The surface covered by this nanobody lay mainly along two helices and the nearby loops of its target, the phosphotransferase system phosphocarrier protein HPr from Pseudomonadota. All structures and binding effects described here come from prediction, not measurement.

Target sequence: MDGSTITAEIGIVNRRGLHARAAAKLVTLAEQFTANVEVAKDGQSVSARSIMGLMMLGAGIGSTVTLSAEGFDAREALDAITALIEAGFHETD

Starting binder: QVQLVESGGGSVQAGGSLRLSCAASGRTDSILLMAWFRQAPGKERENVAVIYVNYDVTYYAESVKGRFTISRDNAKNTVYLQMNSLKPEDTAVYYCAADLPRKSYNSPPGEYAYWGQGTQVTVSS

Modelled complex:
């Protein structure tokens, strides 16, 4: 059913938030999946494959974003992307 | 449920190379990613390299980019860290870690689910 969308709320934990390098990491990972993944904050939703869109969300440390995914590999996509975000985009700052 | 065993640590002069191995055993079919961390005396543990095992997507700390390479051998459930152009600043205990997909997105985020015992790398000038 194409109407099946799964979602997750994830907190931003790295000091610089969803800045250019973090957004690039998210895009690189999202591109491994066929699922349509969107990232939302404060009523705005952007594609997980758009570095510019992700940066424009303004998601800083302590903010919460909502991931939504639709497609046959949506669960796998969410699992990978949530792990990336929860790890602070693998940044030590 | 998952055990991680590091090997390949040792002492080497600056400019040298070492290759670390991390063998995973147990219920390894659900591992999402594996990573290397290191902790130098008096410092906080830091992520060095990550591999998303089913997708061969890798990430590196800036301090090691271009010098270290993470790779995997799925047939043996083994992840490697090739360390080239080693510097005294790379001296640390290196830990292998593994994480699994979340079972529920209602849970708070956790740290990596499984950790190895660590292997010492010492780089002398």
């Amino acid at each position: 059913m194409d109407g099946s969308t799964i979602t997750a709320e994830i907190g931003i934990v790295n000091r610089r938030g969803l800045h250019a390098r973090a957004a690039a990491k998210l895009v690189t990972l999202a591109e491994q999946f066929t699922a349509n993944v969107e990232v939302a904050k404060d009523g705005q939703s952007v594609s997980a494959r758009s570095i510019m869109g992700l940066m424009m969300l303004g998601a800083g440390i302590g903010s919460t974003v909502t991931l939504s995914a639709e497609g046959f590999d949506a669960r796998e996509a969410l699992d990978a992307i949530t792990a990336l975000i929860e790890a602070g985009f693998h940044e030590t700052d | 449920q998952v055990q991680l065993v590091e090997s390949g640590g040792g002492s080497v002069q600056a400019g040298g190379s070492l290759r670390l191995s991390c063998a995973a055993s147990g219920r390894t079919d659900s591992i999402l990613l594996m990573a290397w961390f290191r902790q130098a005396p008096g410092k906080e543990r830091e992520n060095v390299a990550v591999i998303y095992v089913n997708y061969d997507v890798t990430y590196y700390a800036e301090s090691v980019k271009g010098r270290f390479t993470i790779s995997r051998d799925n047939a043996k459930n083994t992840v490697y860290l090739q360390m080239n152009s080693l510097k005294p600043e790379d001296t640390a205990v290196y830990y292998c870690a593994a994480d699994l997909p979340r079972k529920s997105y209602n849970s708070p985020p956790g740290e990596y689910a499984y950790w190895g015992q660590g292997t010492q790398v010492t780089v002398s000038s």

Residues are numbered sequentially along each chain, not by an antibody scheme. The binder's CDR2 lay across target K25, L29, Q32, F33 and H90, its CDR1 met target A80, and its CDR3 reached target D79, T82 and E86. Each candidate was made from the working design, the best so far, and compared with it.

## Candidate 1: P109->N

The thing to know about P109->N is that it strengthened the predicted interaction. This CDR3 proline had rested against target E86, which the asparagine only grazed. Elsewhere, binder Y52 gained packing on target H90 and binder E62 formed a salt bridge with target R21, so the benefit may have been indirect. N109 entered the working design.

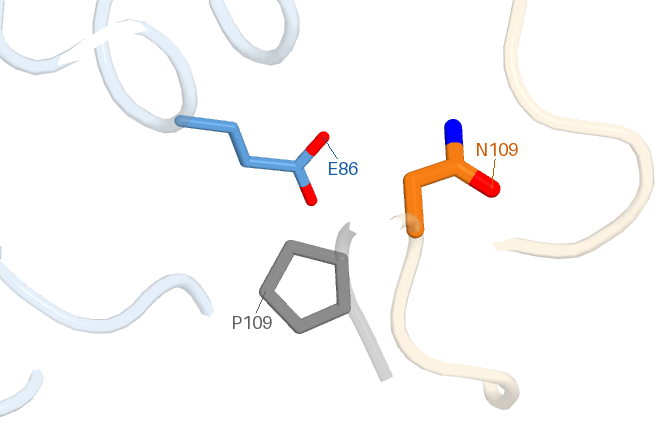
P109->N near target E86, with the old side chain gray, the new one orange and target residues blue. The close-ups each come from a single predicted structure, whose polar contacts are dashed; some don't hold up in repeat predictions, and the text doesn't count them.

## Candidate 2: L33->D

With L33->D, the binder was predicted to bind far less tightly. The CDR1 leucine had only brushed target A83 and H90, yet the aspartate variant could not be placed reliably. A charge may be costly in this sheltered position. The leucine stayed.

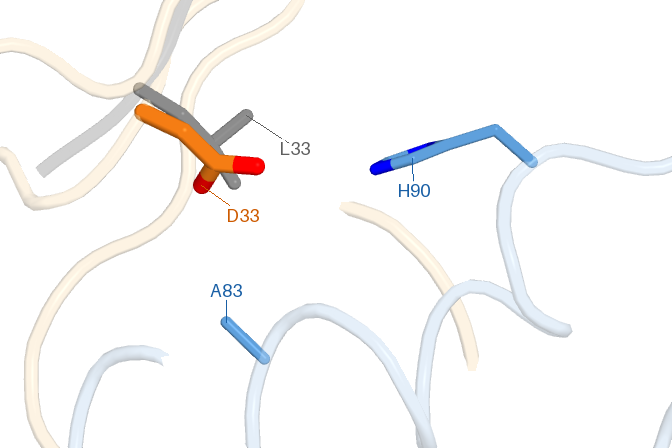
L33->D beside target A83 and H90.

## Candidate 3: Y59->D

Introducing Y59->D sharply lowered the predicted affinity. The CDR2 tyrosine had hydrogen-bonded to the backbone of target K25 and packed against target K25, L84 and H90. Aspartate made a salt bridge with K25 but lost the backbone bond and the other two residues. One charge pair apparently could not replace the ring's reach, and Y59 was retained.

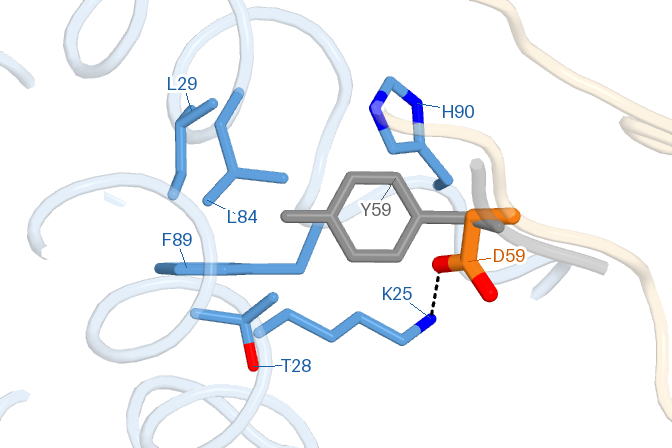
Y59->D among target K25, L29, L84 and H90.

## Candidate 4: L33->Y

For L33->Y, computed affinity was similar to that of the working design. Tyrosine pressed against target A83 and H90, but binder Y52 lost its packing on target A80 and H90 and its hydrogen bond to the target L84 backbone. Gains and losses seem to have cancelled, and the mutation was not adopted.

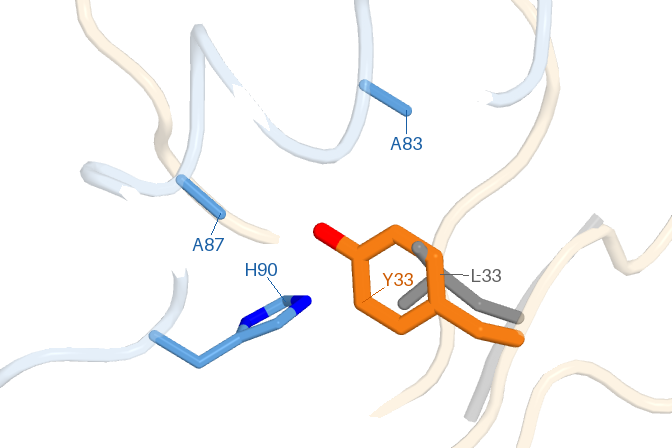
L33->Y with target A83, A87 and H90.

## Candidate 5: V57->I

As a result of V57->I, predicted affinity decreased steeply. Both side chains at this CDR2 position lay against target L29 and Q32, though binder Y52 lost packing on target H90 and binder E62 on target R21. The extra carbon may have crowded a snug fit, but the contacts hardly explain so large a drop. Valine remained.

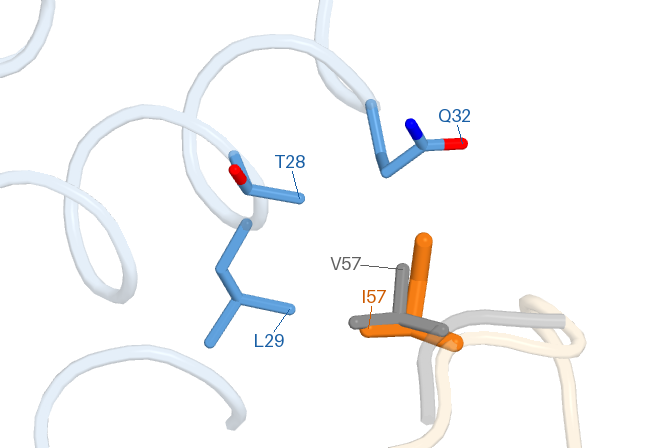
V57->I facing target T28, L29 and Q32.

## Candidate 6: Y55->E

When Y55->E was assessed, the binder greatly underperformed the working design in predicted binding. The CDR2 tyrosine had covered target Q32 and F33, whereas glutamate gave no dependable complex. A flexible, charged chain is probably a poor substitute for a ring against phenylalanine. The mutation was dropped.

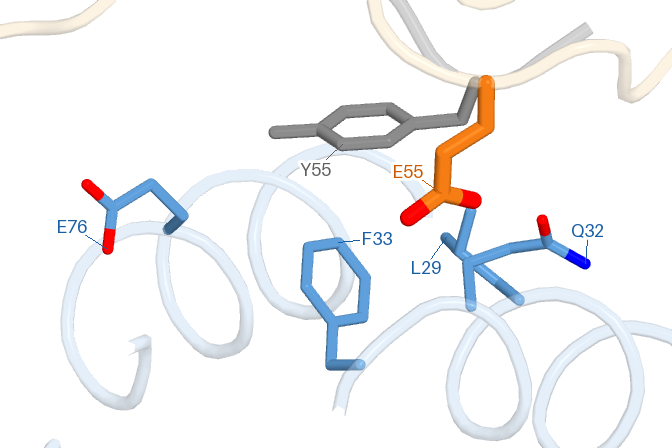
Y55->E laid onto the earlier design's pose, near target Q32, F33 and E76.

## Candidate 7: L33->F/Y59->H

The point about L33->F/Y59->H is that it greatly weakened the modelled interaction. No trustworthy arrangement emerged to replace binder L33's light contact with target A83 and H90 or binder Y59's hold on target K25, L84 and H90. Histidine is shorter than tyrosine and may have missed the backbone bond, but the two effects could not be separated. Neither mutation was kept.

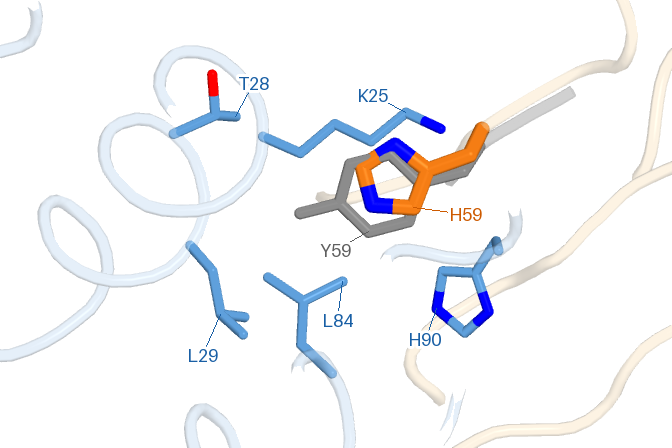
Y59->H with target K25, L29, L84 and H90.

## Candidate 8: Y59->L

With Y59->L, the binder was expected to bind much less tightly, and its position on the target became uncertain. Leucine is hydrophobic but has neither a flat ring nor a hydroxyl to offer the target K25 backbone. Together with the aspartate result, this suggested that the site needed tyrosine's combination of length, packing and hydrogen bonding. Y59 stayed.

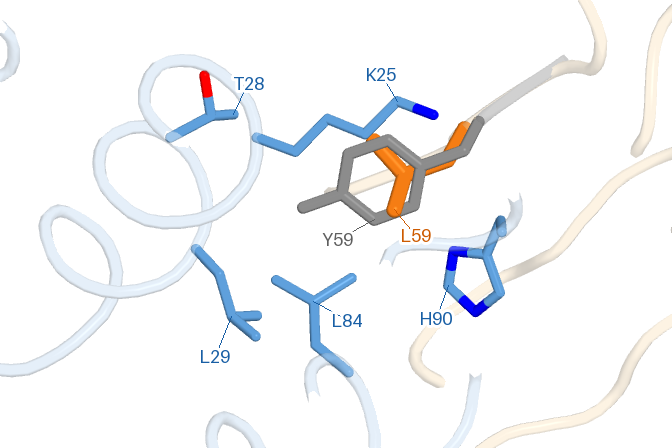
Y59->L among target K25, L29, L84 and H90.

## Candidate 9: Y55->G

Introducing Y55->G lowered the computed affinity severely. Glycine left no side chain to cover target Q32 and F33, and no convincing binding mode was found. Since this mutation added no charge, losing the ring may also account for much of the glutamate result. The working design was unchanged.

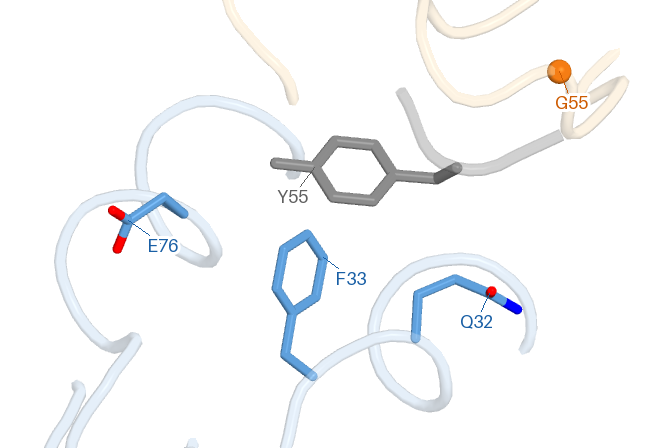
Y55->G laid onto the earlier design's pose, beside target Q32, F33 and E76.

## Candidate 10: D99->Y

D99->Y gave a higher predicted affinity than the working design. The CDR3 aspartate had made no lasting target contact, while tyrosine packed on target A83 and hydrogen-bonded to target E86. Filling unused space and removing a negative charge near an acidic helix plausibly outweighed the losses, which included the salt bridge from binder E62 to target R21. Y99 was carried forward.

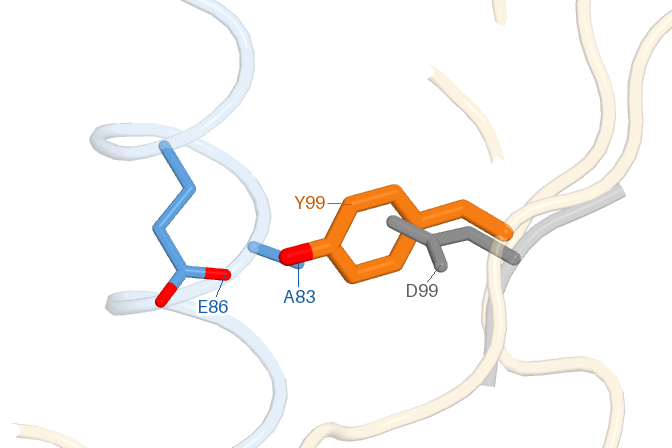
D99->Y next to target A83 and E86.

## Candidate 11: L32->F/N109->P

As a result of L32->F/N109->P, predicted affinity increased. In CDR1, leucine had touched target D79 and A80, and phenylalanine lay over target A80 and A83, whose small side chains leave room for a ring. The restored proline again rested on target E86, and the backbone of binder G110 gained a hydrogen bond to that glutamate as binder Y99 lost its own. Both mutations were kept, though neither could be credited alone.

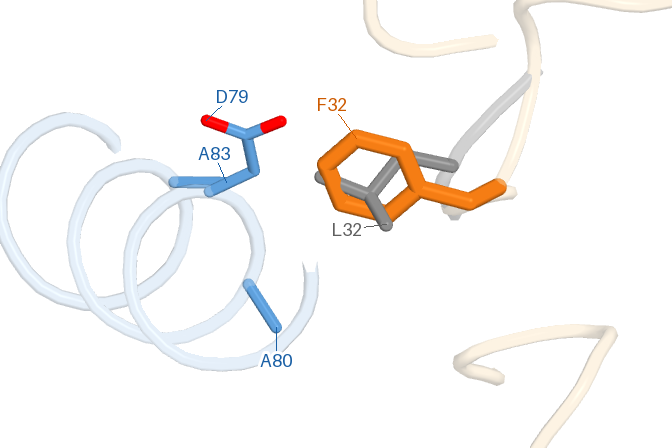
L32->F over target D79, A80 and A83.

## Candidate 12: P109->E

Once P109->E was assessed, the binder fell far below the working design in modelled binding. Proline's contact with target E86 gave way to an unresolved complex. Repulsion between the two glutamates is a likely cause, since neutral asparagine had been accepted here earlier. P109 remained.

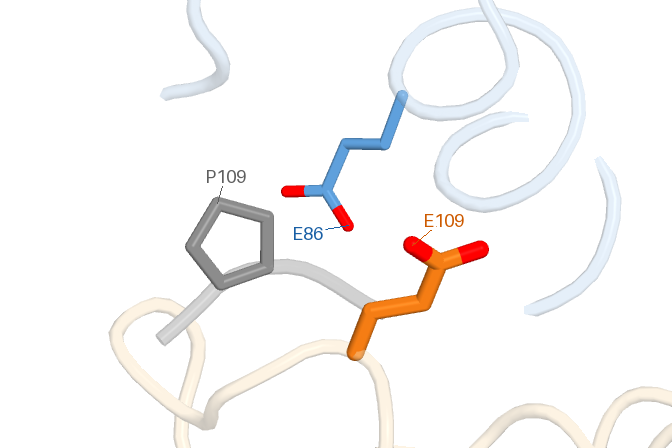
P109->E laid onto the earlier design's pose, near target E86.

## Candidate 13: Y55->W

What mattered about Y55->W was that it strengthened the computed interaction. Tryptophan preserved the contacts with target Q32 and F33 and also reached target A80. Its broader ring seems to have bridged the two helices, supplying more of the surface that glutamate and glycine lacked. W55 joined the working design.

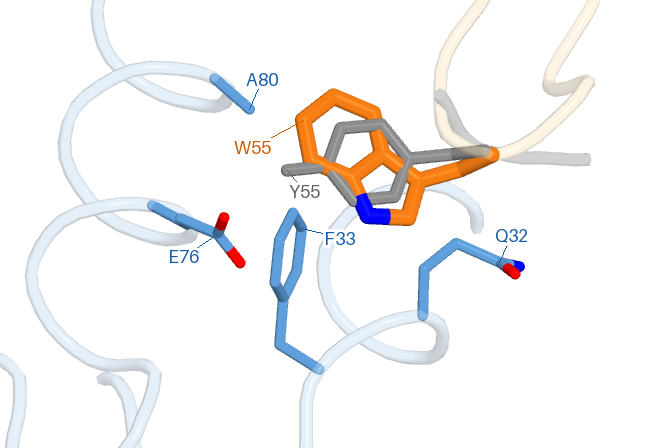
Y55->W with target Q32, F33, E76 and A80.

## Candidate 14: F32->R/L33->V

With F32->R/L33->V, the binder was predicted to hold the target far less tightly. By now, binder F32 covered target D79, A80 and A83, and binder L33 packed on target H90. Arginine merely skimmed target E76, and valine scarcely reached target A83. Binder Y52 and Y59 regained some contacts, apparently too little to make up for the lost CDR1 packing. Both mutations were discarded.

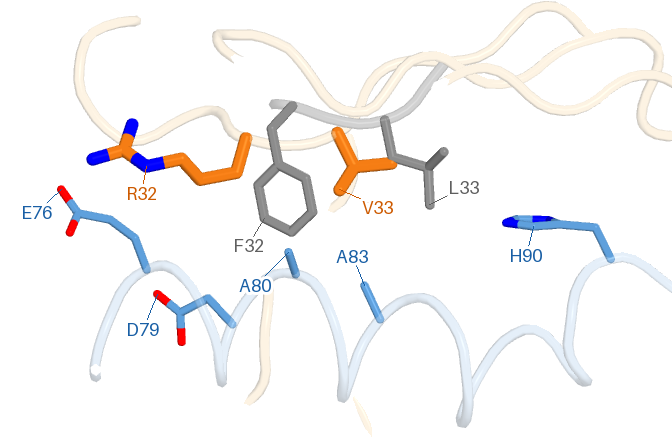
F32->R/L33->V near target E76, D79, A80, A83 and H90.

## Candidate 15: P109->N/Y112->R

Introducing P109->N/Y112->R cut the expected affinity heavily. Binder P109 had leaned on target E86 and binder Y112, also in CDR3, had grazed target H90, but neither replacement held a steady contact. Binder L33 and Y52 also lost their hold on H90, although framework N47 gained a hydrogen bond to it. Asparagine had helped in an earlier background, so the cause could have been the arginine, the changed surroundings or both. The pair was set aside.

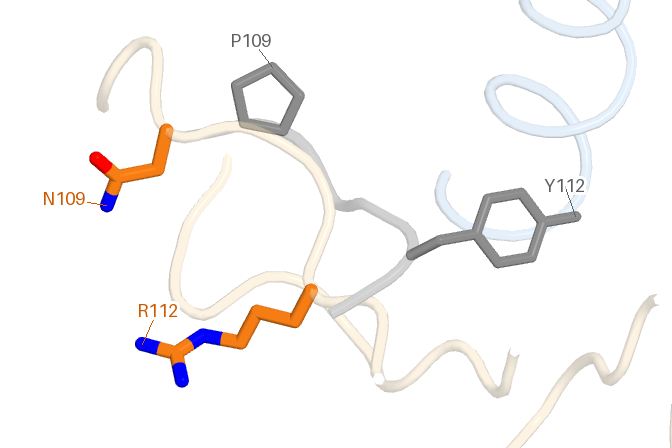
P109->N/Y112->R with the old binder laid onto the new pose and no target residue close enough to be drawn.

## Candidate 16: F32->D

For F32->D, predicted affinity was far lower than the working design's, and no credible placement emerged. The mutation removed the ring from target D79, A80 and A83 and put a negative charge near D79. Lost packing and repulsion may both have contributed. F32 stayed.

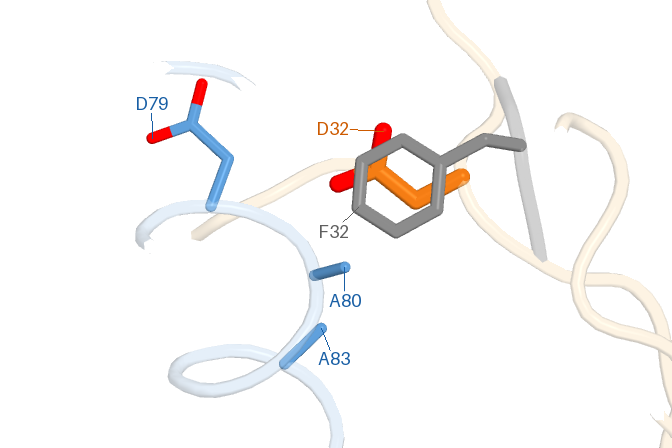
F32->D laid onto the earlier design's pose, by target D79, A80 and A83.

## Candidate 17: F32->R

As a result of F32->R, computed affinity decreased sharply. Arginine formed a salt bridge with target E76 but abandoned target D79, A80 and A83. The binder shifted, with L33 and Y52 losing their packing on target H90 and W55 losing target A80. This mutation was thus damaging even without L33->V, and the poor showing of both charges suggested a need for nonpolar cover. It was not kept.

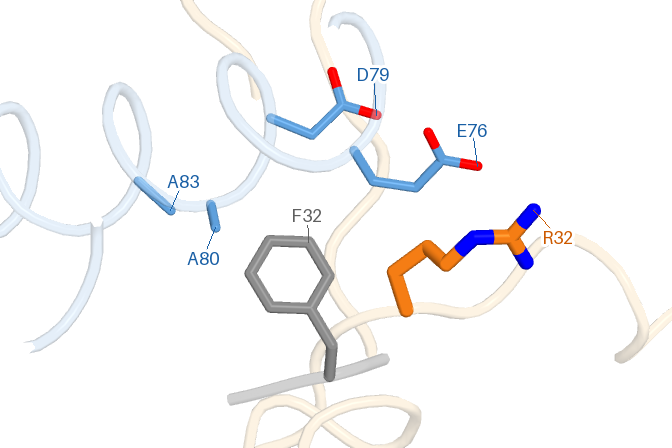
F32->R with target E76, D79, A80 and A83.

## What the predictions favored

The best design overall was candidate 13, which differed from the start by L32->F/Y55->W/D99->Y. It was predicted to bind far better than the starting binder, with a confidently modelled interface.

Final binder: QVQLVESGGGSVQAGGSLRLSCAASGRTDSIFLMAWFRQAPGKERENVAVIYVNWDVTYYAESVKGRFTISRDNAKNTVYLQMNSLKPEDTAVYYCAAYLPRKSYNSPPGEYAYWGQGTQVTVSS

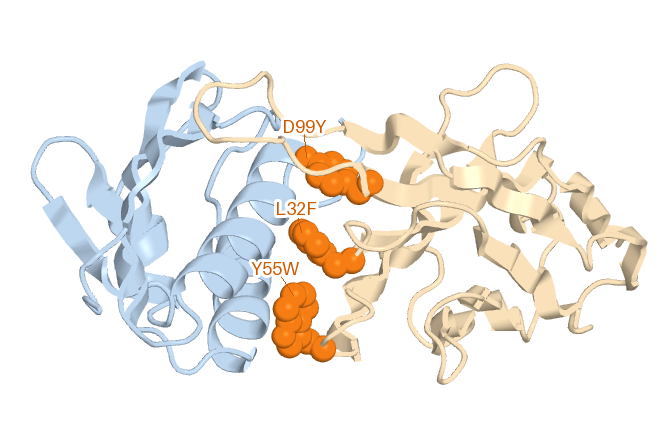
The final complex, with the target pale blue, the binder pale orange and the side chains that differ from the start as orange spheres.

The predictions favored aromatic side chains over the target's alanine-rich helix and the groove beside it: binder F32 on target A80 and A83, Y99 on target A83 and A87, and W55 across target Q32, F33 and A80. Binder position 59 did best with tyrosine, which joined packing to a hydrogen bond with the target K25 backbone. Position 57 preferred valine to isoleucine, and position 33 accepted leucine or tyrosine.

Position 109 suited a neutral residue beside target E86, with proline in the final design. Three binder residues that were never mutated also carried the modelled interface: Y52 on target L29 and H90, R102 paired with target E86, and Y105 on target A8, I10, L78, D79 and T82.

The predictions disfavored acidic residues at binder positions 32, 33, 55, 59 and 109, removal of the ring at 55, and any trade of broad aromatic packing for a single salt bridge.